# Reshaping a minibinder against a YciI family protein

The surface we are looking at belongs to a YciI family protein from Parvularcula marina. It is one face of a helix, together with the strands and loops beside it, where methionines and aromatic rings lie among polar side chains. A helical minibinder of 66 residues covers it.

Here is the target: MKYMLLIAEDEAANPMPSGGPAFEAYMAPWAAYTQKLQEAGAMSSGAPLELSHTAKSVRVRDGGRTVQDGPYTDSKEQLGGFYIIEAGSMEEALNWAAECPGAKTGVVEVRPIPGWAE

And here is the starting binder: SPRIYFQLMFKLLAAPPDRRQEAFDRVGLKLDPEIKDRAKQFLELLKAAGKVPEETVRELIRILAQ

In silico complex, binder last:
Amino acid sequence: MKYMLLIAEDEAANPMPSGGPAFEAYMAPWAAYTQKLQEAGAMSSGAPLELSHTAKSVRVRDGGRTVQDGPYTDSKEQLGGFYIIEAGSMEEALNWAAECPGAKTGVVEVRPIPGWAE
Amino acid sequence: SPRIYFQLMFKLLAAPPDRRQEAFDRVGLKLDPEIKDRAKQFLELLKAAGKVPEETVRELIRILAQ
């Protein structure tokens, strides 16, 4: 059973440091979490995303295409990355989400992926 | 950009150990040598901090040395 962890953060409140010890402190929890998922056999896929201002949002209505610069939502917390994990239940997936560094600085949405969609 | 180091670290750690060379080959073949050197320095600090197993760090450093 696969679950998507959708990680959203307030980008202005939690910027990635430019370098040095602060950058290393920023990266270390993410490295540890990713390694833990992999060691447990729970890691299926994932990626960090570029900041939300780099997004473009596309709609098609009546055969016409429109493109909006930026994300489609005006949320304070914006999608910054995702994991797809293997878990035996929603409760197990929620335990993984609670350990995610992004759960402390933002929100982790846990969405089941249907077995036929895998 | 520090984001490139984050992306590289993520890609290698997310891959199973026997697939890390393949994952690096897809991303790392076009990396500036300075970026590779900085990534190795970061991995040494992670090893010293005890956040990632030492054997995993040594493997990643070997891959980055190529």

Every structure and every effect on binding that we discuss is computed, not measured. Each design makes substitutions in the current lead, initially the starting binder, and is compared with it.

## F10L and G50Q

We begin with two substitutions. Binder Phe10 lies against target Thr34, Met43, Gly46, Ala47, Pro48 and Tyr83, while binder Gly50 has no steady contact. Predicted binding is essentially unchanged, so the lead stays. Leu10 reaches only target Trp30, Thr34 and Pro48, and Gln50 finds no partner. We cannot separate their effects here.

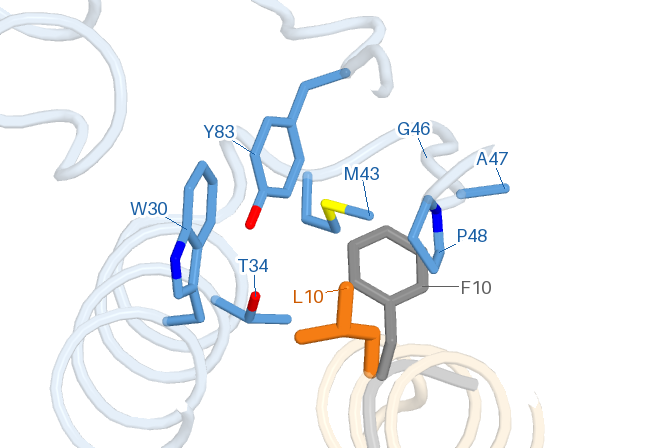
F10L near target Trp30, Thr34, Pro48 and Tyr83, with the old side chain gray, the new one orange and target residues blue. In every panel, a dashed line is a polar contact in that particular model; the text counts only contacts that most of the models share.

## M9R

Binder Met9, in the first helix, rests on target Met27. With arginine there, the design underperforms badly in silico. No reliable bound arrangement emerges, plausibly because a charge is costly against this nonpolar patch.

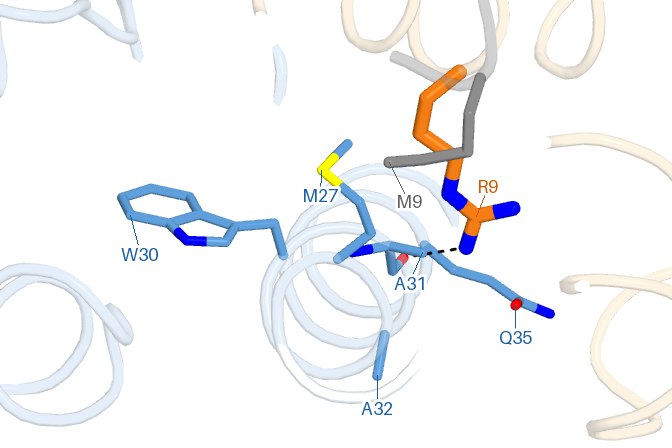
M9R with target Met27, Trp30 and Ala31.

## A14M

Further along that helix, binder Ala14 touches target Met43. Methionine leaves predicted binding about the same, and we keep alanine. The longer side chain adds target Thr34 and Gly46, but binder Pro2 and Tyr5 lose target Phe23, so gains and losses may cancel.

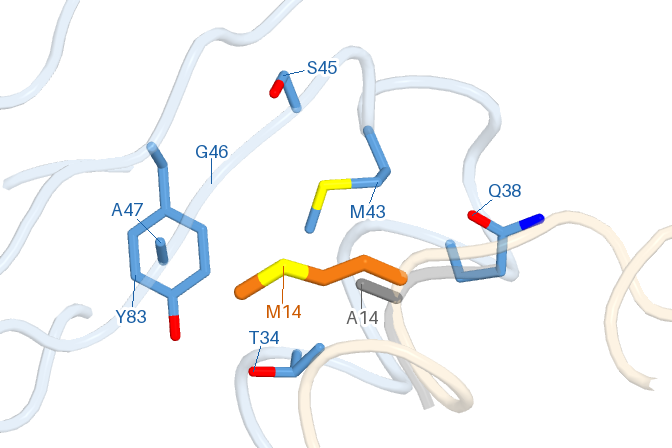
A14M with target Thr34, Met43 and Gly46.

## D18S and G50Q

Neither Asp18, in the binder's second helix, nor Gly50, in its third, steadily touches the target. This design outperforms the lead in silico, and both substitutions are carried forward. The new residues make no steady contact either, although binder Arg3, Phe6 and Lys51 gain target Leu51, Tyr26 and Glu39, respectively. The benefit may be indirect, and we cannot credit either substitution alone.

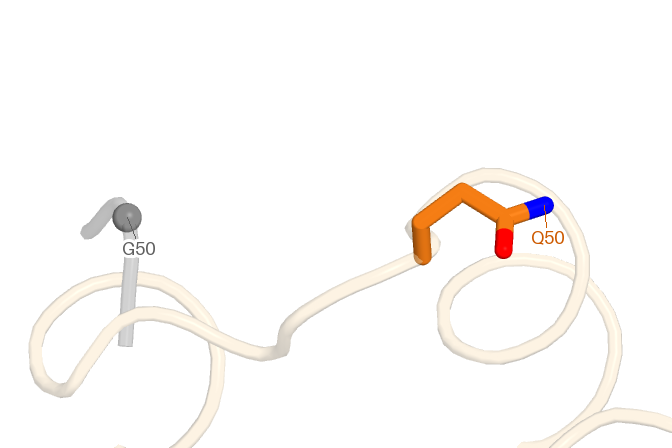
G50Q, with the old binder laid onto the new pose and no target residue close enough to draw.

## L12F

Binder Leu12 sits in the first helix without a steady target partner. Predicted binding is reduced with phenylalanine. The ring finds no partner either, and the recent contacts with target Leu51 and Glu39 disappear. Perhaps its bulk disturbs the binder's own packing.

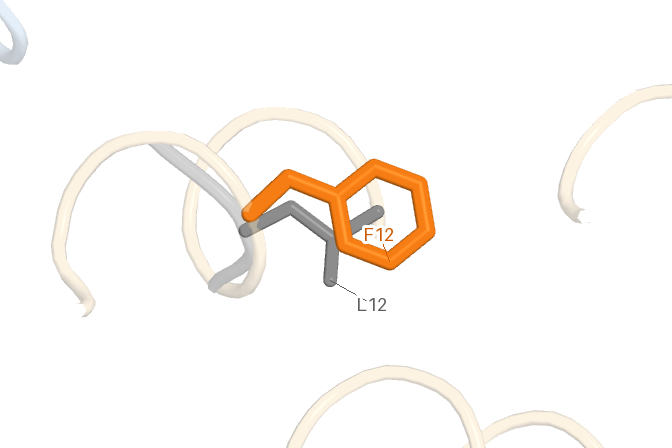
L12F, with no target residue close enough to draw.

## V57I

In the fourth helix, binder Val57 just grazes target Ala31. Isoleucine makes no real difference to predicted binding and is not kept. It only brushes target Ala31 and Gln35, apparently too lightly to matter.

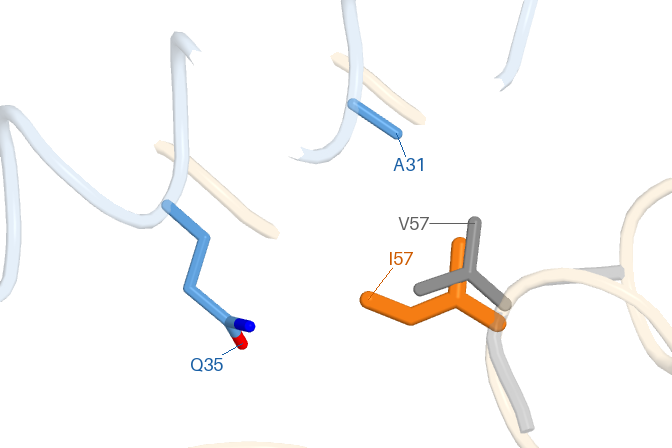
V57I with target Ala31 and Gln35.

## F6E and V52A

Binder Phe6 nestles among target Met16, Tyr26, Met27, Trp30 and Pro48, and binder Val52, in a loop, has a backbone hydrogen bond to target Gln35. Predicted binding is sharply reduced, with no dependable model of the complex. Putting a carboxylate in a hydrophobic pocket is the likelier cause, though the pairing leaves that unproven.

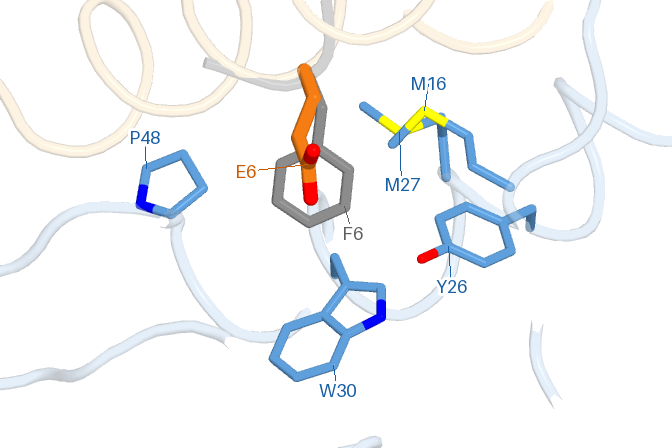
F6E with target Met16, Tyr26, Met27, Trp30 and Pro48.

## L13M

Binder Leu13 meets the target helix at Ala31 and Thr34. With methionine, predicted binding is improved, and this becomes the current lead. Met13 keeps both contacts and adds target Gln35. A flexible, unbranched chain probably follows the helix surface more closely.

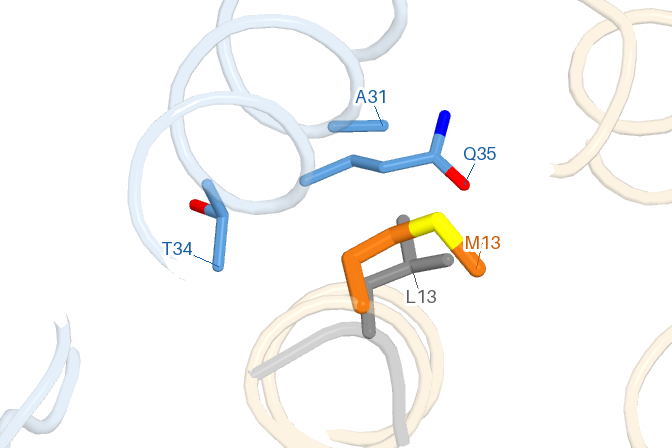
L13M with target Ala31, Thr34 and Gln35.

## M9F

We return to binder Met9, against target Met27, this time with phenylalanine. The design falls far below the lead in silico and cannot be placed with confidence. Since arginine fared similarly, being hydrophobic seems insufficient here; the position may need methionine's slim shape too.

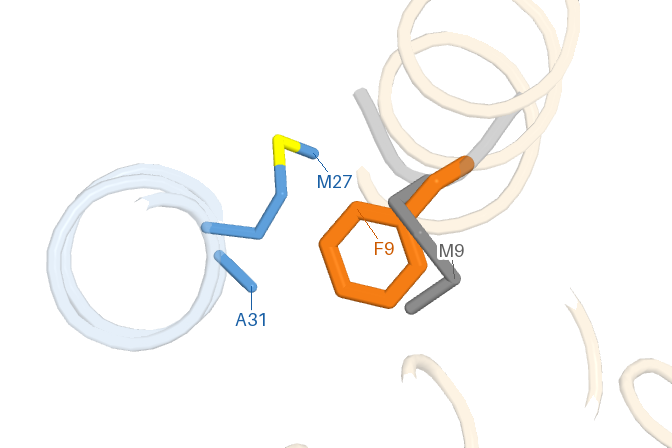
M9F with target Met27 and Ala31.

## P2V and P16N

Binder Pro2 touches target Met16, Ser18 and Phe23, while binder Pro16, in a loop, skims target Gln38. Replacing both greatly reduces predicted binding and leaves the docking uncertain. Proline restrains the backbone, so either loss could loosen the binder's local shape.

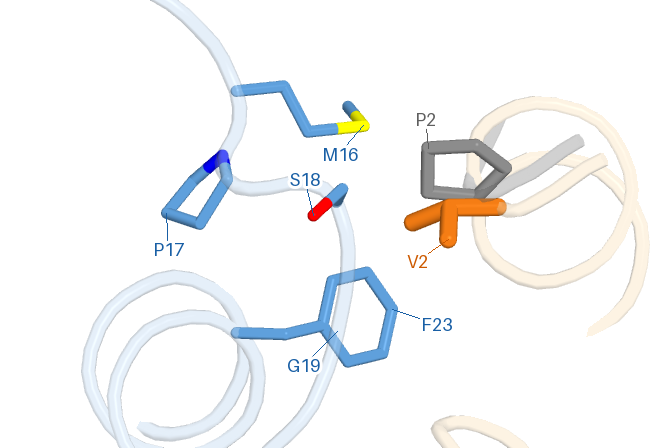
P2V with target Met16, Ser18 and Phe23.

## F10L

Now F10L comes alone, at the ring that spans target Thr34, Met43, Gly46, Ala47, Pro48 and Tyr83. The design underperforms in silico. Leucine touches only target Trp30 and Pro48, suggesting that it underfills the pocket. The earlier neutral result came with G50Q and a different lead, so this cost may depend on context.

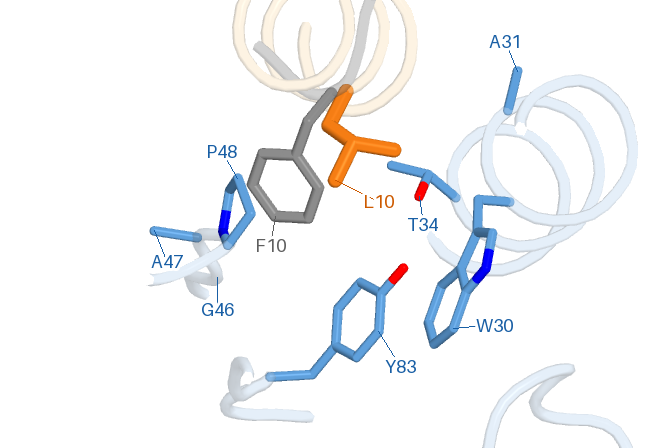
F10L with target Trp30, Thr34, Pro48 and Tyr83.

## L43M

Binder Leu43, in the third helix, has no steady contact with the target. Methionine gives a large improvement in predicted binding, and we have a new lead. Binder Met43 lies against target Glu24 and Ala28, and the whole binder settles differently. Its Ser1 gains a hydrogen bond to target Glu50, and its Arg3 gains one to the backbone of target Gly80 while losing a salt bridge to Glu50. Methionine's reach probably lets the third helix seat better, so the gain may extend well beyond one side chain.

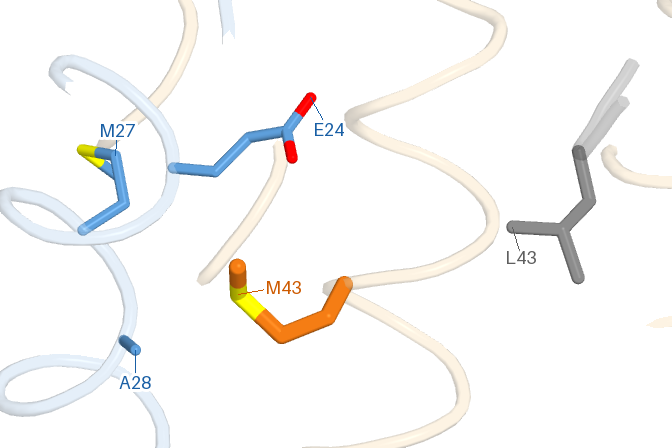
L43M with target Glu24, Met27 and Ala28, the old binder laid onto the new pose.

## P2L

In this arrangement, binder Pro2 touches just target Met16. Leucine underperforms by a wide margin in silico, and no convincing complex forms. Both designs lacking this proline fare poorly, which suggests that its compact ring helps define the start of the first helix.

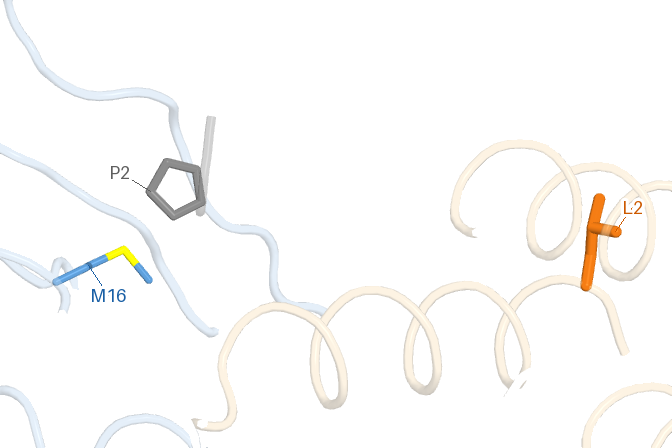
P2L with target Met16, the variant laid onto the earlier design's pose.

## R3K and A14L

Binder Arg3 hydrogen-bonds to the backbones of target Leu49 and Gly80 and leans on Glu50 and Leu51. Binder Ala14 lightly touches target Gln38. Predicted binding is heavily reduced, and the binder's placement becomes uncertain. Lysine may fail to reproduce arginine's hydrogen bonds, or leucine may crowd the interface; we cannot tell which.

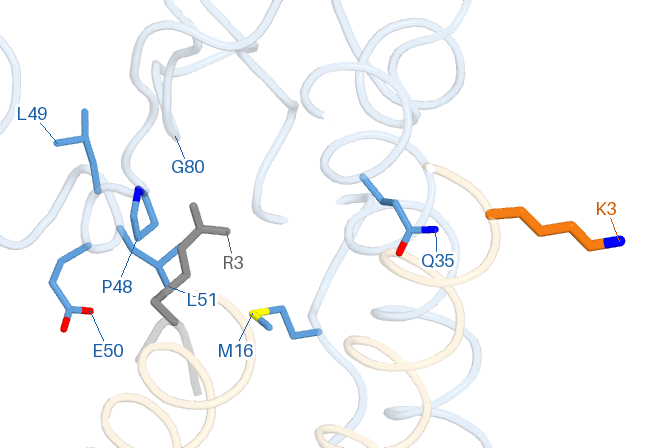
R3K with target Leu49, Glu50, Leu51 and Gly80, the variant laid onto the earlier design's pose.

## F10Y

This substitution adds a hydroxyl to binder Phe10, in its pocket between target Thr34, Met43, Pro48 and Tyr83. The design strongly underperforms in silico. Tyr10 hydrogen-bonds to the backbone of target Gly46 but loses target Met43. The binder also moves, breaking the bonds from its Ser1 to target Glu50 and its Arg3 to target Gly80. Accommodating the hydroxyl seems to cost more than the new bond returns.

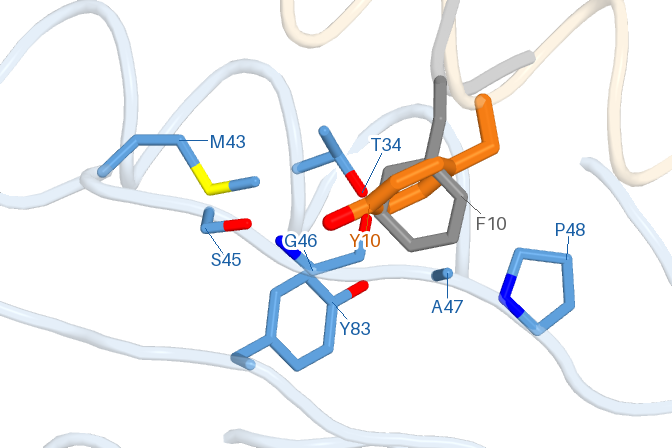
F10Y with target Thr34, Met43, Gly46, Pro48 and Tyr83.

## R3T and D37E

Here binder Arg3, bonded to the backbones of target Leu49 and Gly80, changes along with binder Asp37, a loop residue bonded to target Gln35. Predicted binding drops steeply. Thr3 hydrogen-bonds to target Glu50 instead, Glu37 has no steady partner, and the binder is displaced, with its Arg38 also losing Gln35. Disturbing both polar sites together may be responsible.

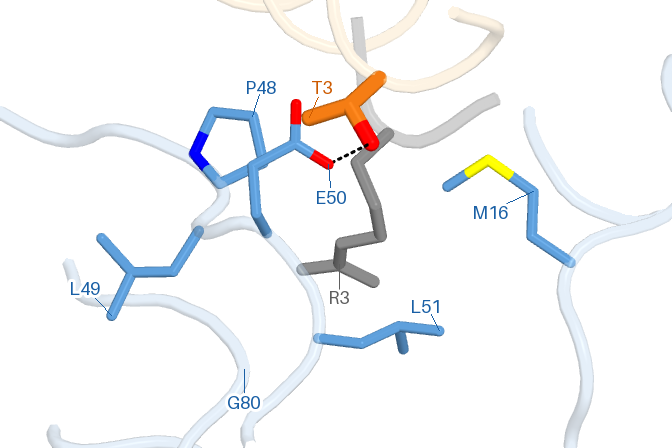
R3T with target Leu49, Glu50, Leu51 and Gly80.

## R3V and R38S

Binder Arg3, with those same backbone partners, is now replaced alongside binder Arg38, which has a backbone hydrogen bond to target Gln35. Predicted binding holds about level, and the lead stands. Val3 sits against target Met16, Pro48 and Glu50, and Ser38 preserves the backbone bond. So arginine is not indispensable at position 3: nonpolar contact may compensate, and the two preceding losses there could owe much to the accompanying substitutions.

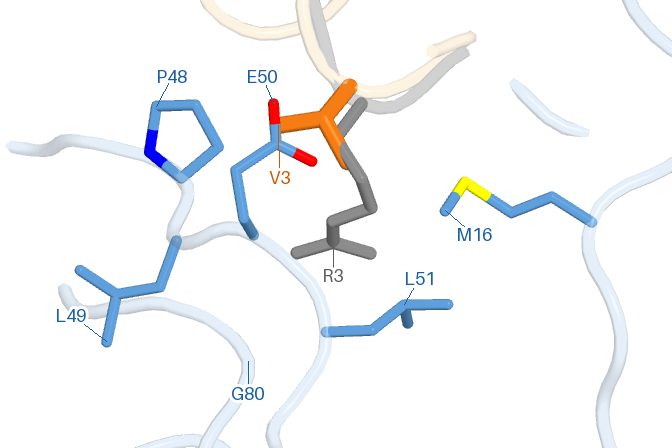
R3V with target Met16, Pro48 and Glu50.

## Q50I

In the current lead, binder Gln50 hydrogen-bonds to target Glu24 and the backbone of Gly20, and rests on Phe23. Isoleucine leaves predicted binding far weaker, with no trustworthy bound model. Its side chain cannot form hydrogen bonds, so a position that once had no contacts now appears to need a polar group.

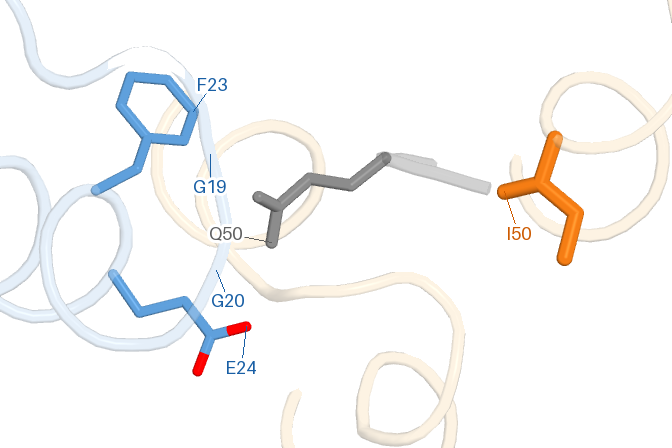
Q50I with target Gly20, Phe23 and Glu24, the variant laid onto the earlier design's pose.

## M13F

Binder Met13 lies on target Ala31 and Thr34 and has a backbone hydrogen bond to Gln38. With phenylalanine, the design underperforms severely in silico. The ring touches target Ala31, Thr34 and Gln35, but the binder is repositioned and loses hydrogen bonds to target Gln38, Glu50 and Gly80, as well as the one from its Asp37 to target Gln35. A rigid ring probably fits this spot less well than a pliable chain.

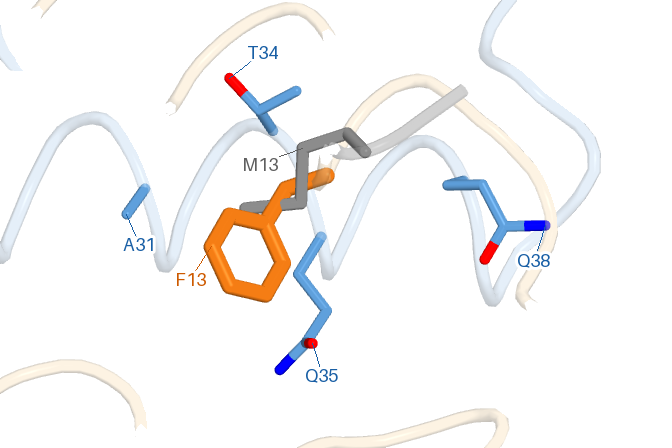
M13F with target Ala31, Thr34, Gln35 and Gln38.

## What this target wants from a binder

The best design carries L13M, D18S, L43M and G50Q. It far outperforms the starting binder in silico, and its interface is predicted with confidence.

Here is its sequence: SPRIYFQLMFKLMAAPPSRRQEAFDRVGLKLDPEIKDRAKQFMELLKAAQKVPEETVRELIRILAQ

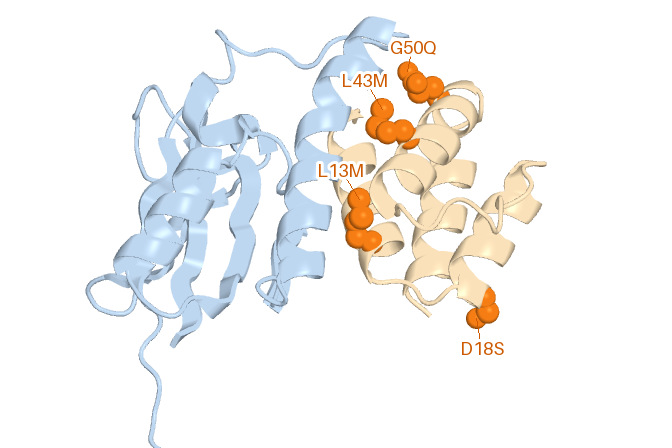
The whole final complex, with the target pale blue, the binder pale orange and side chains that differ from the start as orange spheres.

The predictions favor a hydrophobic face on the binder's first helix. Phe6 sits among target Met16, Tyr26, Met27, Trp30 and Pro48, and an unmodified phenylalanine at position 10 fills the pocket by target Thr34, Met43 and Tyr83. Flexible methionines at binder positions 9, 13 and 43 follow the target helix, and Pro2 is best retained.

Around that core, the models favor polar partners: binder Gln50 for target Gly20 and Glu24, and binder residues 37 to 39 for target Gln35. Binder position 3 accepts arginine or, at least alongside R38S, valine.

The predictions argue against charge in the hydrophobic core, aromatic rings at binder positions 9, 12 and 13, leucine or tyrosine at 10, and isoleucine at 50. Above all, they favor side chains that fit the local shape, since an added contact brings little if the rest of the interface must give way.